The binder covers a surface built from short strands, the edges of neighboring helices and several loops, including the stretch at the target's N-terminus. The target is a putative Se/S carrier protein-like domain-containing protein from Pseudomonadota, and the binder is an antibody Fv, numbered sequentially along each chain.

Target sequence: MSDPTPAYLLFHTSNHAFRAEKLLGARQLAVKLVPVPRHLSSDCGVCLRLAPDARHAAAEALAGTGVELAGVHPPL

Starting design: VH: QVQLVQSGAEVKKPGASVKVSCKAFGYTFTSYDIHWVRQAPGQGLEWVGWIDPNYGATRYAQKFQGRVTMTRDTSISTAYMELSRLRSDDTAVYYCARENWGVNAYYLDYWGQGTMVTVSS VL: DIQMTQSPSSVSASVGDRVTIACQASQSVNSRLNWYQQRPGKAPQLLIYKASTLQSGVPSRFSGSGSGTDFTLTINSLQPEDFATYYCQQSQSSLYTFGGGTKLEIK

Backbone model:
């Protein structure tokens, strides 16, 4: 049995990634600010890494906050 | 069973470099970050940094930026920490630790046995 | 960076006593606070994660509480093996920090 693979939230700017880290942390979602993996592309060099099961809750938490996702991997 | 086994003790002179290894057993090496934490004699734990072994991405504590390099070799499930321009206050036990993760938690659940690095003239 | 302050730095207690150890963060870490135990000459071991969740195999006499900036580790009915140093650690930021440690000594 293999261990799970993490998911990624991509952003348009580094400031959006930093803001998202704070917002999602306040919502009891564990995220880690990481360099964007080589197989993904983004408008900035950082993204948030999280559990795949948290993708929908994270997207909902960011909705309406002014922080826009450039992408979610794997897709919702 | 999860286990982290570190390389043996090192004695170095000021100005040299040291490279400590941490070999992982009993789990998928690329699924968990590896952290490095040091402890000077009689002192507390000091976080050095982490590496994402899947992609090689790293973050370092500010005081080590420019002197530490963390790498890994996924073919042998081994993480490395290299510290350069050593000085006497780098004398410490260096631990590697695996970071477990989930929806709402990150924590260091398994630790290596530690590697003593002594820097003396 | 988030600064972690532990108090007291040391405490003397007897077997059977109840001890509390405090940890304070310079800014909110929500519930992302872990506790580690380090016996003399040994590597640290995870005791509690997510502020209050006991790691597998940890005796129920250990408990953790708190959220935000103020956290407490409690050890009920101290046993001889509990005389060790205890560290808190935040994982809210990807730049992790440890508290300075609390040494629990036999009286």
């Amino acid at each position: 049995m293999s261990d799970p693979t993490p998911a990624y939230l991509l952003f348009h700017t580094s400031n959006h990634a930093f803001r998202a880290e704070k917002l999602l942390g306040a919502r009891q979602l564990a995220v880690k600010l990481v360099p964007v993996p080589r197989h993904l592309s983004s408008d900035c060099g950082v993204c948030l890494r999280l559990a795949p099961d948290a993708r929908h809750a994270a997207a909902e938490a960011l909705a309406g906050t002014g922080v826009e996702l450039a992408g979610v991997h794997p897709p919702l | 069973q999860v286990q982290l086994v570190q390389s043996g003790a090192e004695v170095k002179k000021p100005g040299a470099s040291v490279k400590v290894s941490c070999k992982a057993f009993g789990y998928t090496f690329t699924s968990y970050d590896i952290h490095w934490v040091r402890q000077a004699p009689g002192q507390g734990l000091e976080w050095v940094g982490w590496i994402d072994p899947n992609y090689g991405a790293t973050r370092y504590a500010q005081k080590f930026q420019g002197r530490v390099t963390m790498t890994r070799d996924t073919s042998i499930s081994t993480a490395y920490m290299e510290l350069s321009r050593l000085r006497s206050d780098d004398t410490a036990v260096y631990y590697c630790a695996r970071e477990n993760w989930g929806v709402n938690a990150y924590y260091l659940d398994y630790w290596g046995q530690g590697t003593m690095v002594t820097v003396s003239s | 960076d988030i600064q972690m302050t532990q108090s007291p730095s040391s405490v003397s207690a007897s077997v059977g006593d109840r001890v509390t150890i405090a940890c304070q963060a310079s800014q909110s870490v929500n519930s992302r606070l872990n506790w580690y135990q380090q016996r003399p000459g040994k590597a640290p071991q995870l005791l509690i994660y997510k502020a209050s969740t006991l790691q597998s195999g940890v005796p129920s006499r250990f408990s953790g509480s708190g959220s935000g900036t103020d956290f407490t580790l409690t050890i009920n009915s101290l046993q001889p093996e509990d005389f060790a140093t205890y560290y808190c650690q935040q994982s809210q930021s990807s730049l992790y920090t440890f508290g300075g440690g609390t040494k629990l000594e036999i009286k």

Nothing here has been tested at the bench: all structures and effects on binding are computed. Each candidate is made from the best design so far, called the baseline, and compared with it.

Does heavy-chain Tyr32 to Val weaken or strengthen the association with the target?

It is predicted to weaken it greatly. In the baseline, this CDR-H1 tyrosine lies against target Asp3 and hydrogen-bonds to it. Valine is shorter and has no hydroxyl, which may explain the loss, though the candidate cannot be placed reliably on the target. Tyrosine stays.

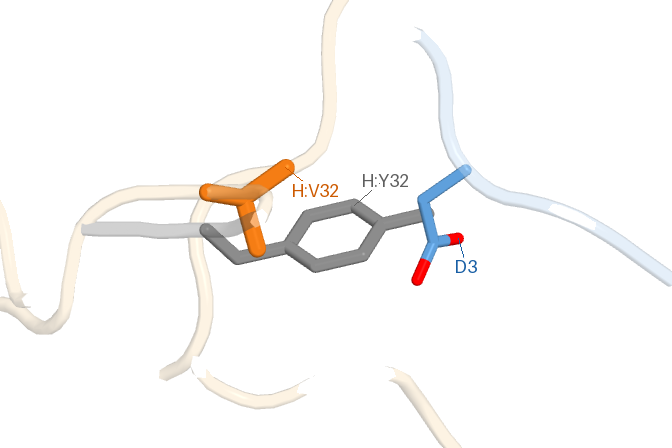
Heavy-chain Tyr32 to Val beside target Asp3, with the old side chain gray, the new one orange and the target blue. The close-ups each come from a single predicted structure, whose polar contacts are dashed; only those that persist from model to model count as bonds in the text.

Would heavy-chain Tyr32 to Glu count as an affinity-maturing edit?

No, predicted affinity erodes sharply, and the baseline stands. No trustworthy binding geometry emerges, but glutamate would put a negative charge near target Asp3, where tyrosine donates a hydrogen bond. Together with valine, it suggests that the position needs the ring, the hydroxyl or both.

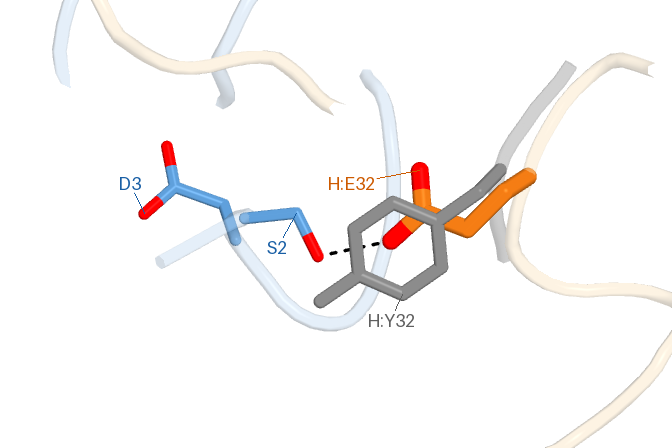
Heavy-chain Tyr32 to Glu, with target Ser2 and Asp3.

If the budget covers only candidates that improve binding, does light-chain Arg32 to Met qualify?

It qualifies, with a large rise in predicted binding. The CDR-L1 arginine hydrogen-bonds to the backbone of target Gly25 and Leu29 and leans on Gln28. Methionine gives up those bonds and rests against target Gln28 and Ala30, so this patch may prefer a nonpolar partner.

CDR-H3 also adjusts, which may contribute. Heavy-chain Glu99 gains a salt bridge to target Arg49, and heavy-chain Asn104 gains hydrogen bonds to the backbone of target Gln28 and Ala30, while heavy-chain Val103 loses its backbone bond to that alanine. This candidate becomes the baseline.

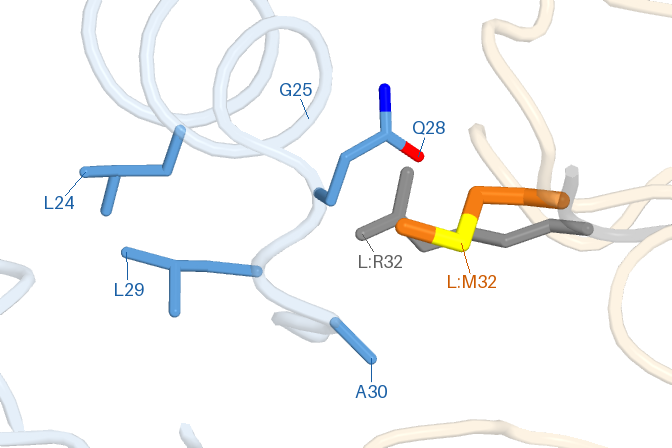
Light-chain Arg32 to Met, with target Gly25, Gln28, Leu29 and Ala30.

Is heavy-chain Tyr106 to Trp likely to harm binding?

Yes, it is expected to be very harmful. This CDR-H3 tyrosine lies along target Ala30, Val31 and Lys32 and hydrogen-bonds to the backbone of Arg49. Tryptophan lacks the hydroxyl and may be too bulky for the space, although its own contacts cannot be modelled with confidence. The edit is dropped.

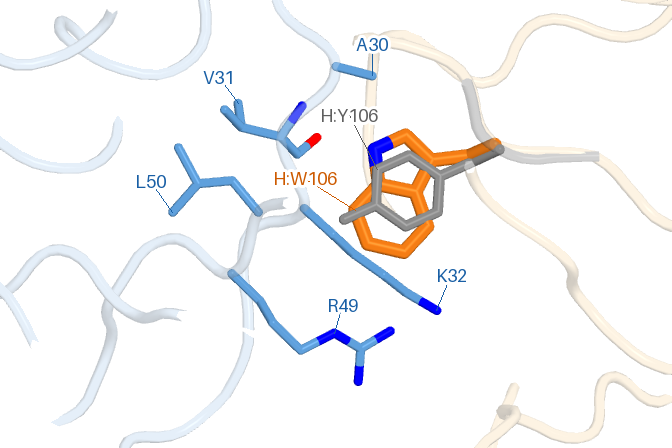
Heavy-chain Tyr106 to Trp, laid onto the baseline's pose, with target Ala30, Val31, Lys32 and Arg49.

Does light-chain Met32 to Phe lose or gain affinity relative to the baseline?

It gains predicted affinity. Phenylalanine keeps methionine's contacts with target Gln28 and Ala30 and extends to Gly25 and Leu29. The broad ring probably covers this patch more fully, outweighing a lost hydrogen bond from light-chain Lys50 to the backbone of target Gln28. Phenylalanine is carried forward.

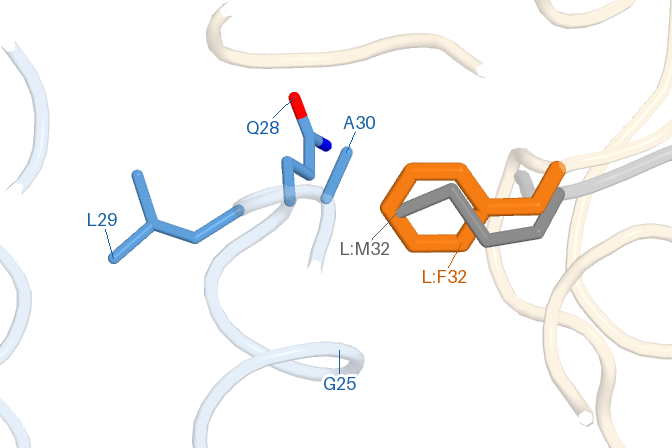
Light-chain Met32 to Phe, with target Gly25, Gln28, Leu29 and Ala30.

Is the association stronger or weaker with light-chain Asn30 to Gly?

It is computed to be weaker. The CDR-L1 asparagine sits against target Gly25 and hydrogen-bonds to its backbone, whereas glycine only grazes target Gln28. Light-chain Phe32 also loses touch with target Gly25, and heavy-chain Tyr106 loses its bond to target Arg49. New contacts elsewhere, including light-chain Gln92 against target Gly25, apparently fail to compensate. Asparagine remains.

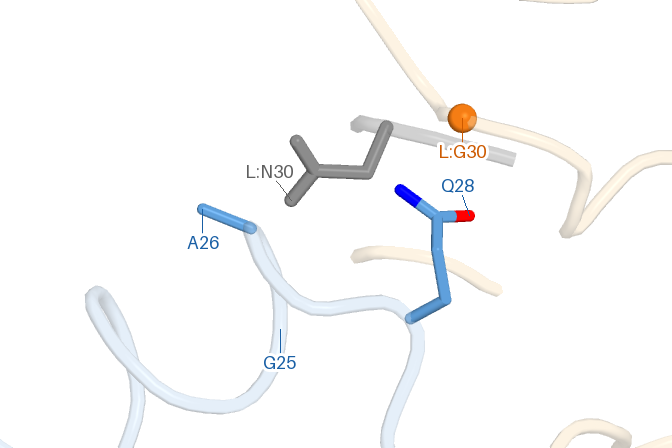
Light-chain Asn30 to Gly, with target Gly25, Ala26 and Gln28.

Would heavy-chain Gly102 to Tyr mature affinity?

No, modelled affinity stays about flat. This CDR-H3 glycine only brushes target Ala30 and Ala51, while tyrosine reaches target Met1 and Pro4. Chain ends are often mobile, so covering this one may be worth little. The baseline is unchanged.

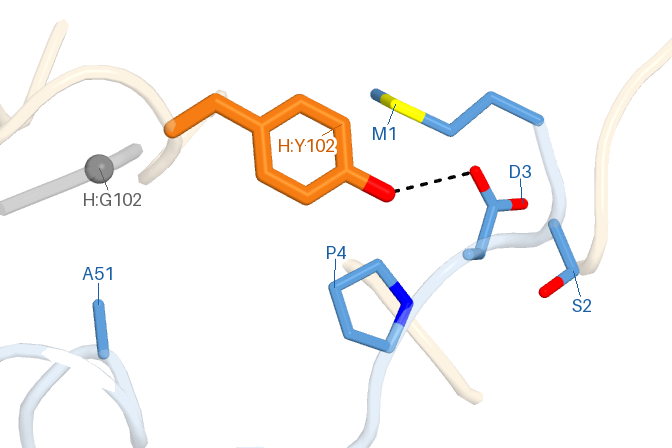
Heavy-chain Gly102 to Tyr, with target Met1 through Pro4 and Ala51.

Does light-chain Ser94 to Tyr earn a place on a budget reserved for better binders?

It does not, as predicted binding is essentially level. The CDR-L3 serine touches target Lys32 and hydrogen-bonds to the backbone of Leu33. Tyrosine instead rests against that leucine, and heavy-chain Arg59 comes up against target Pro35. The exchange looks roughly even, and serine is kept.

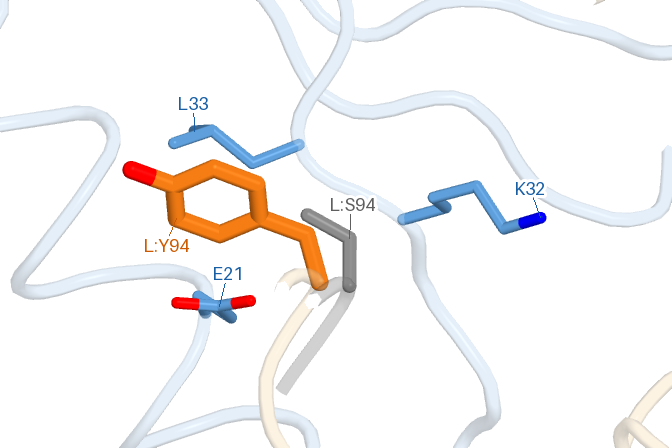
Light-chain Ser94 to Tyr, with target Glu21, Lys32 and Leu33.

Is binding likely to suffer from heavy-chain Asp33 to Arg?

Yes, the predicted harm is severe. This CDR-H1 aspartate forms salt bridges with target Lys32 and Arg49. The candidate has no dependable placement, plausibly because arginine removes those bridges and brings a long, positive side chain to an already positive patch. The baseline keeps aspartate.

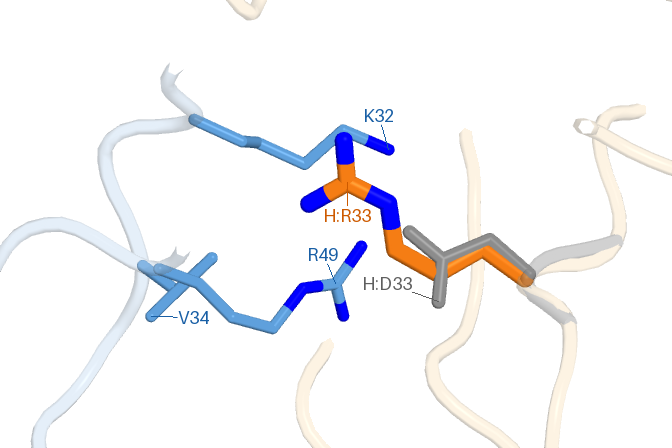
Heavy-chain Asp33 to Arg, laid onto the baseline's pose, with target Lys32, Val34 and Arg49.

Is affinity gained or lost with heavy-chain Gly102 to Thr?

A gain is predicted. Direct contacts do not explain it, since threonine, like glycine, only skims target Ala30 and Ala51. Elsewhere, heavy-chain Arg59 gains a hydrogen bond to the backbone of target Leu33. A small side chain might steady CDR-H3 in a way that neither flexible glycine nor bulky tyrosine does. Threonine joins light-chain Phe32 in the baseline.

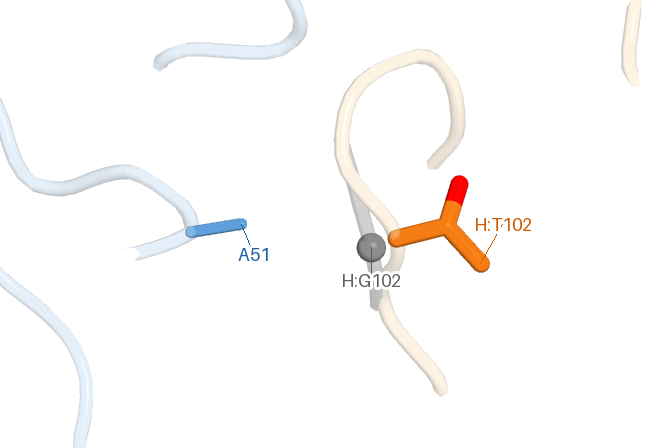
Heavy-chain Gly102 to Thr, with target Ala51.

Does heavy-chain Ser31 to Arg tighten or loosen the association?

It does neither appreciably, according to the prediction. The CDR-H1 serine makes only glancing contact with target Asp3 and Pro4. Arginine lies against target Asp3 and Thr5, hydrogen-bonding to the former's backbone and to the latter, and heavy-chain Tyr106 gains a bond to the backbone of target Lys32. The cost of fixing a long side chain in place may cancel these gains. The edit is not kept.

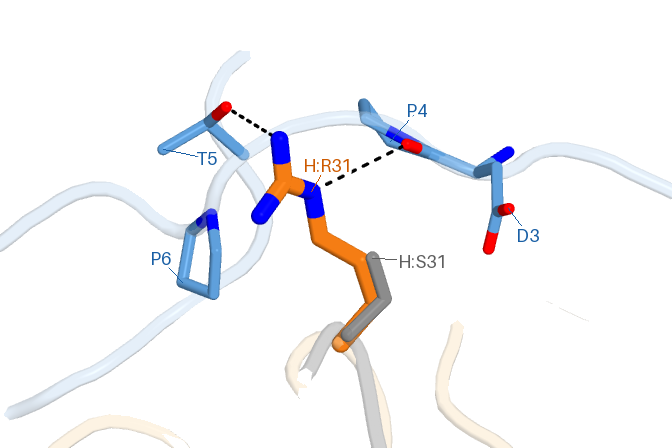
Heavy-chain Ser31 to Arg, with target Asp3, Pro4, Thr5 and Pro6.

Could light-chain Phe32 to Asp be considered affinity maturation?

No, it erodes computed affinity. The ring's coverage of target Gly25, Gln28, Leu29 and Ala30 disappears, and aspartate holds no lasting contact. Heavy-chain Tyr55 now meets target Tyr8 and light-chain Lys50 hydrogen-bonds to target Gln28, apparently without making up the difference. Like the arginine result, this suggests that nonpolar surface serves better here than charge. Phenylalanine stays.

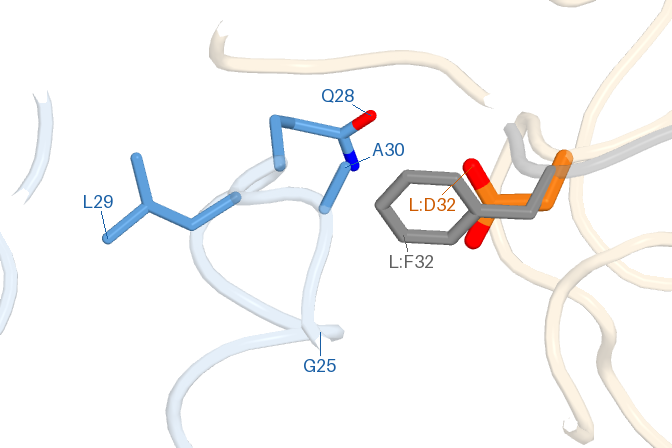
Light-chain Phe32 to Asp, with target Gly25, Gln28, Leu29 and Ala30.

With funds only for improved binding, does heavy-chain Asn104 to Trp make the cut?

It does not, because predicted binding hardly moves. In the current baseline, this CDR-H3 asparagine has only faint contact with target Gln28 and Ala30. Tryptophan settles against target Gln28 and Leu29, and the contacts do not reveal why that brings no benefit. Asparagine is retained.

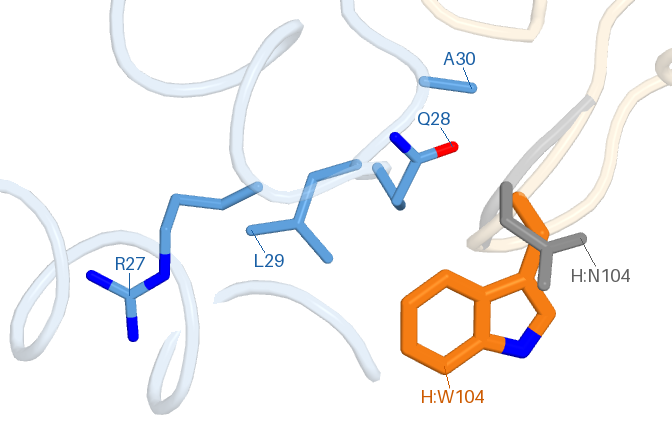
Heavy-chain Asn104 to Trp, with target Arg27, Gln28, Leu29 and Ala30.

Is heavy-chain Thr102 to Ser likely to damage binding?

No, it is expected to be neutral. Both residues sit at the fringe of target Ala30 and Ala51. Threonine's methyl group thus seems dispensable, consistent with a small polar residue helping through loop shape. The baseline keeps threonine.

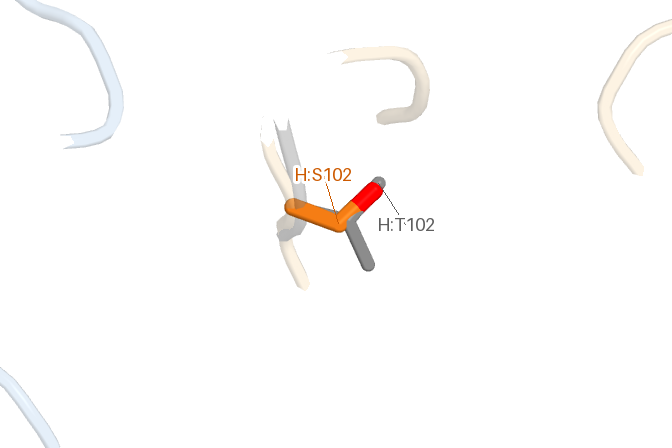
Heavy-chain Thr102 to Ser, with no target residue near enough to be drawn.

Against the baseline, does heavy-chain Ser31 to Lys gain or lose affinity?

Neither a clear gain nor a loss is predicted. Where serine scarcely reaches the target, lysine lies against target Asp3 and hydrogen-bonds to its backbone and to Thr5. Light-chain Ser94 also picks up contact with target Leu33. As with arginine, the new bonds may only repay the cost of ordering the side chain and displacing water. Serine stays.

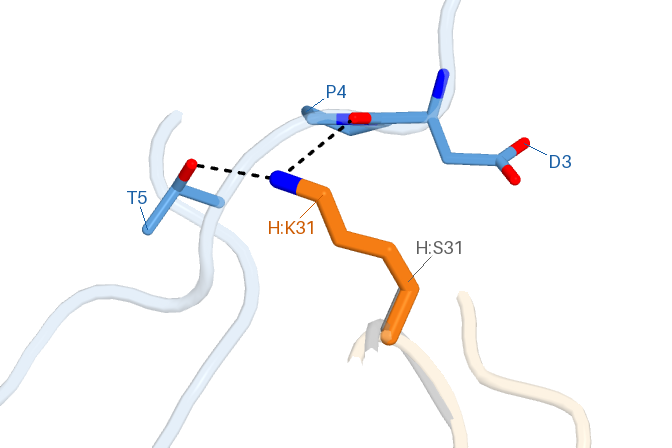
Heavy-chain Ser31 to Lys, with target Asp3, Pro4 and Thr5.

Which design ranks highest overall?

It is the one carrying light-chain Arg32 to Phe and heavy-chain Gly102 to Thr. It is predicted to bind far better than the starting design, and its interface is modelled with confidence.

Final design: VH: QVQLVQSGAEVKKPGASVKVSCKAFGYTFTSYDIHWVRQAPGQGLEWVGWIDPNYGATRYAQKFQGRVTMTRDTSISTAYMELSRLRSDDTAVYYCARENWTVNAYYLDYWGQGTMVTVSS VL: DIQMTQSPSSVSASVGDRVTIACQASQSVNSFLNWYQQRPGKAPQLLIYKASTLQSGVPSRFSGSGSGTDFTLTINSLQPEDFATYYCQQSQSSLYTFGGGTKLEIK

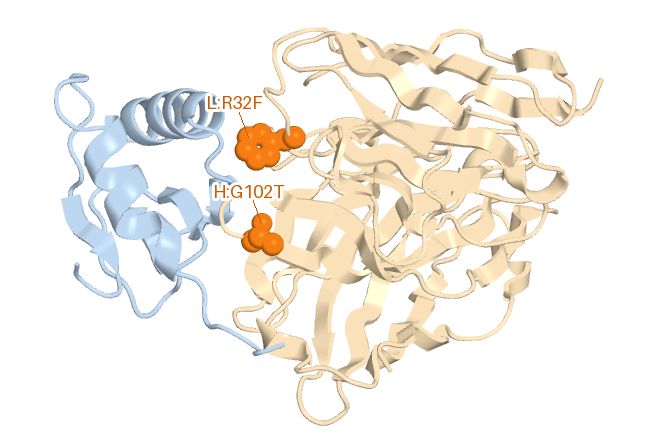
The whole final complex, with the target pale blue, the binder pale orange and the side chains that differ from the start as orange spheres.

What does this target want from a binder?

The predictions favor acidic side chains facing target Lys32 and Arg49, supplied by heavy-chain Asp33, Asp52 and Glu99, of which only Asp33 is tested here. Around them, they favor heavy-chain Tyr32 and Tyr106, each offering a ring and a hydrogen bond. Heavy-chain Trp50, Tyr55 and Trp101 add further aromatic contact, though no edit probes them.

Over the target's Gly25 to Ala30 stretch, the preferred partners are a nonpolar residue at light-chain position 32, with phenylalanine ahead of methionine, and a hydrogen-bonding asparagine at light-chain position 30. Heavy-chain position 102 does best with threonine or serine.

The predictions argue against positive charge at heavy-chain position 33, either charge at light-chain position 32, glycine at light-chain position 30, and the replacements tried for heavy-chain Tyr32 and Tyr106. Large side chains at heavy-chain positions 31, 102 and 104 or light-chain position 94 make new contacts without raising predicted affinity, so added contact alone is a poor reason to keep an edit.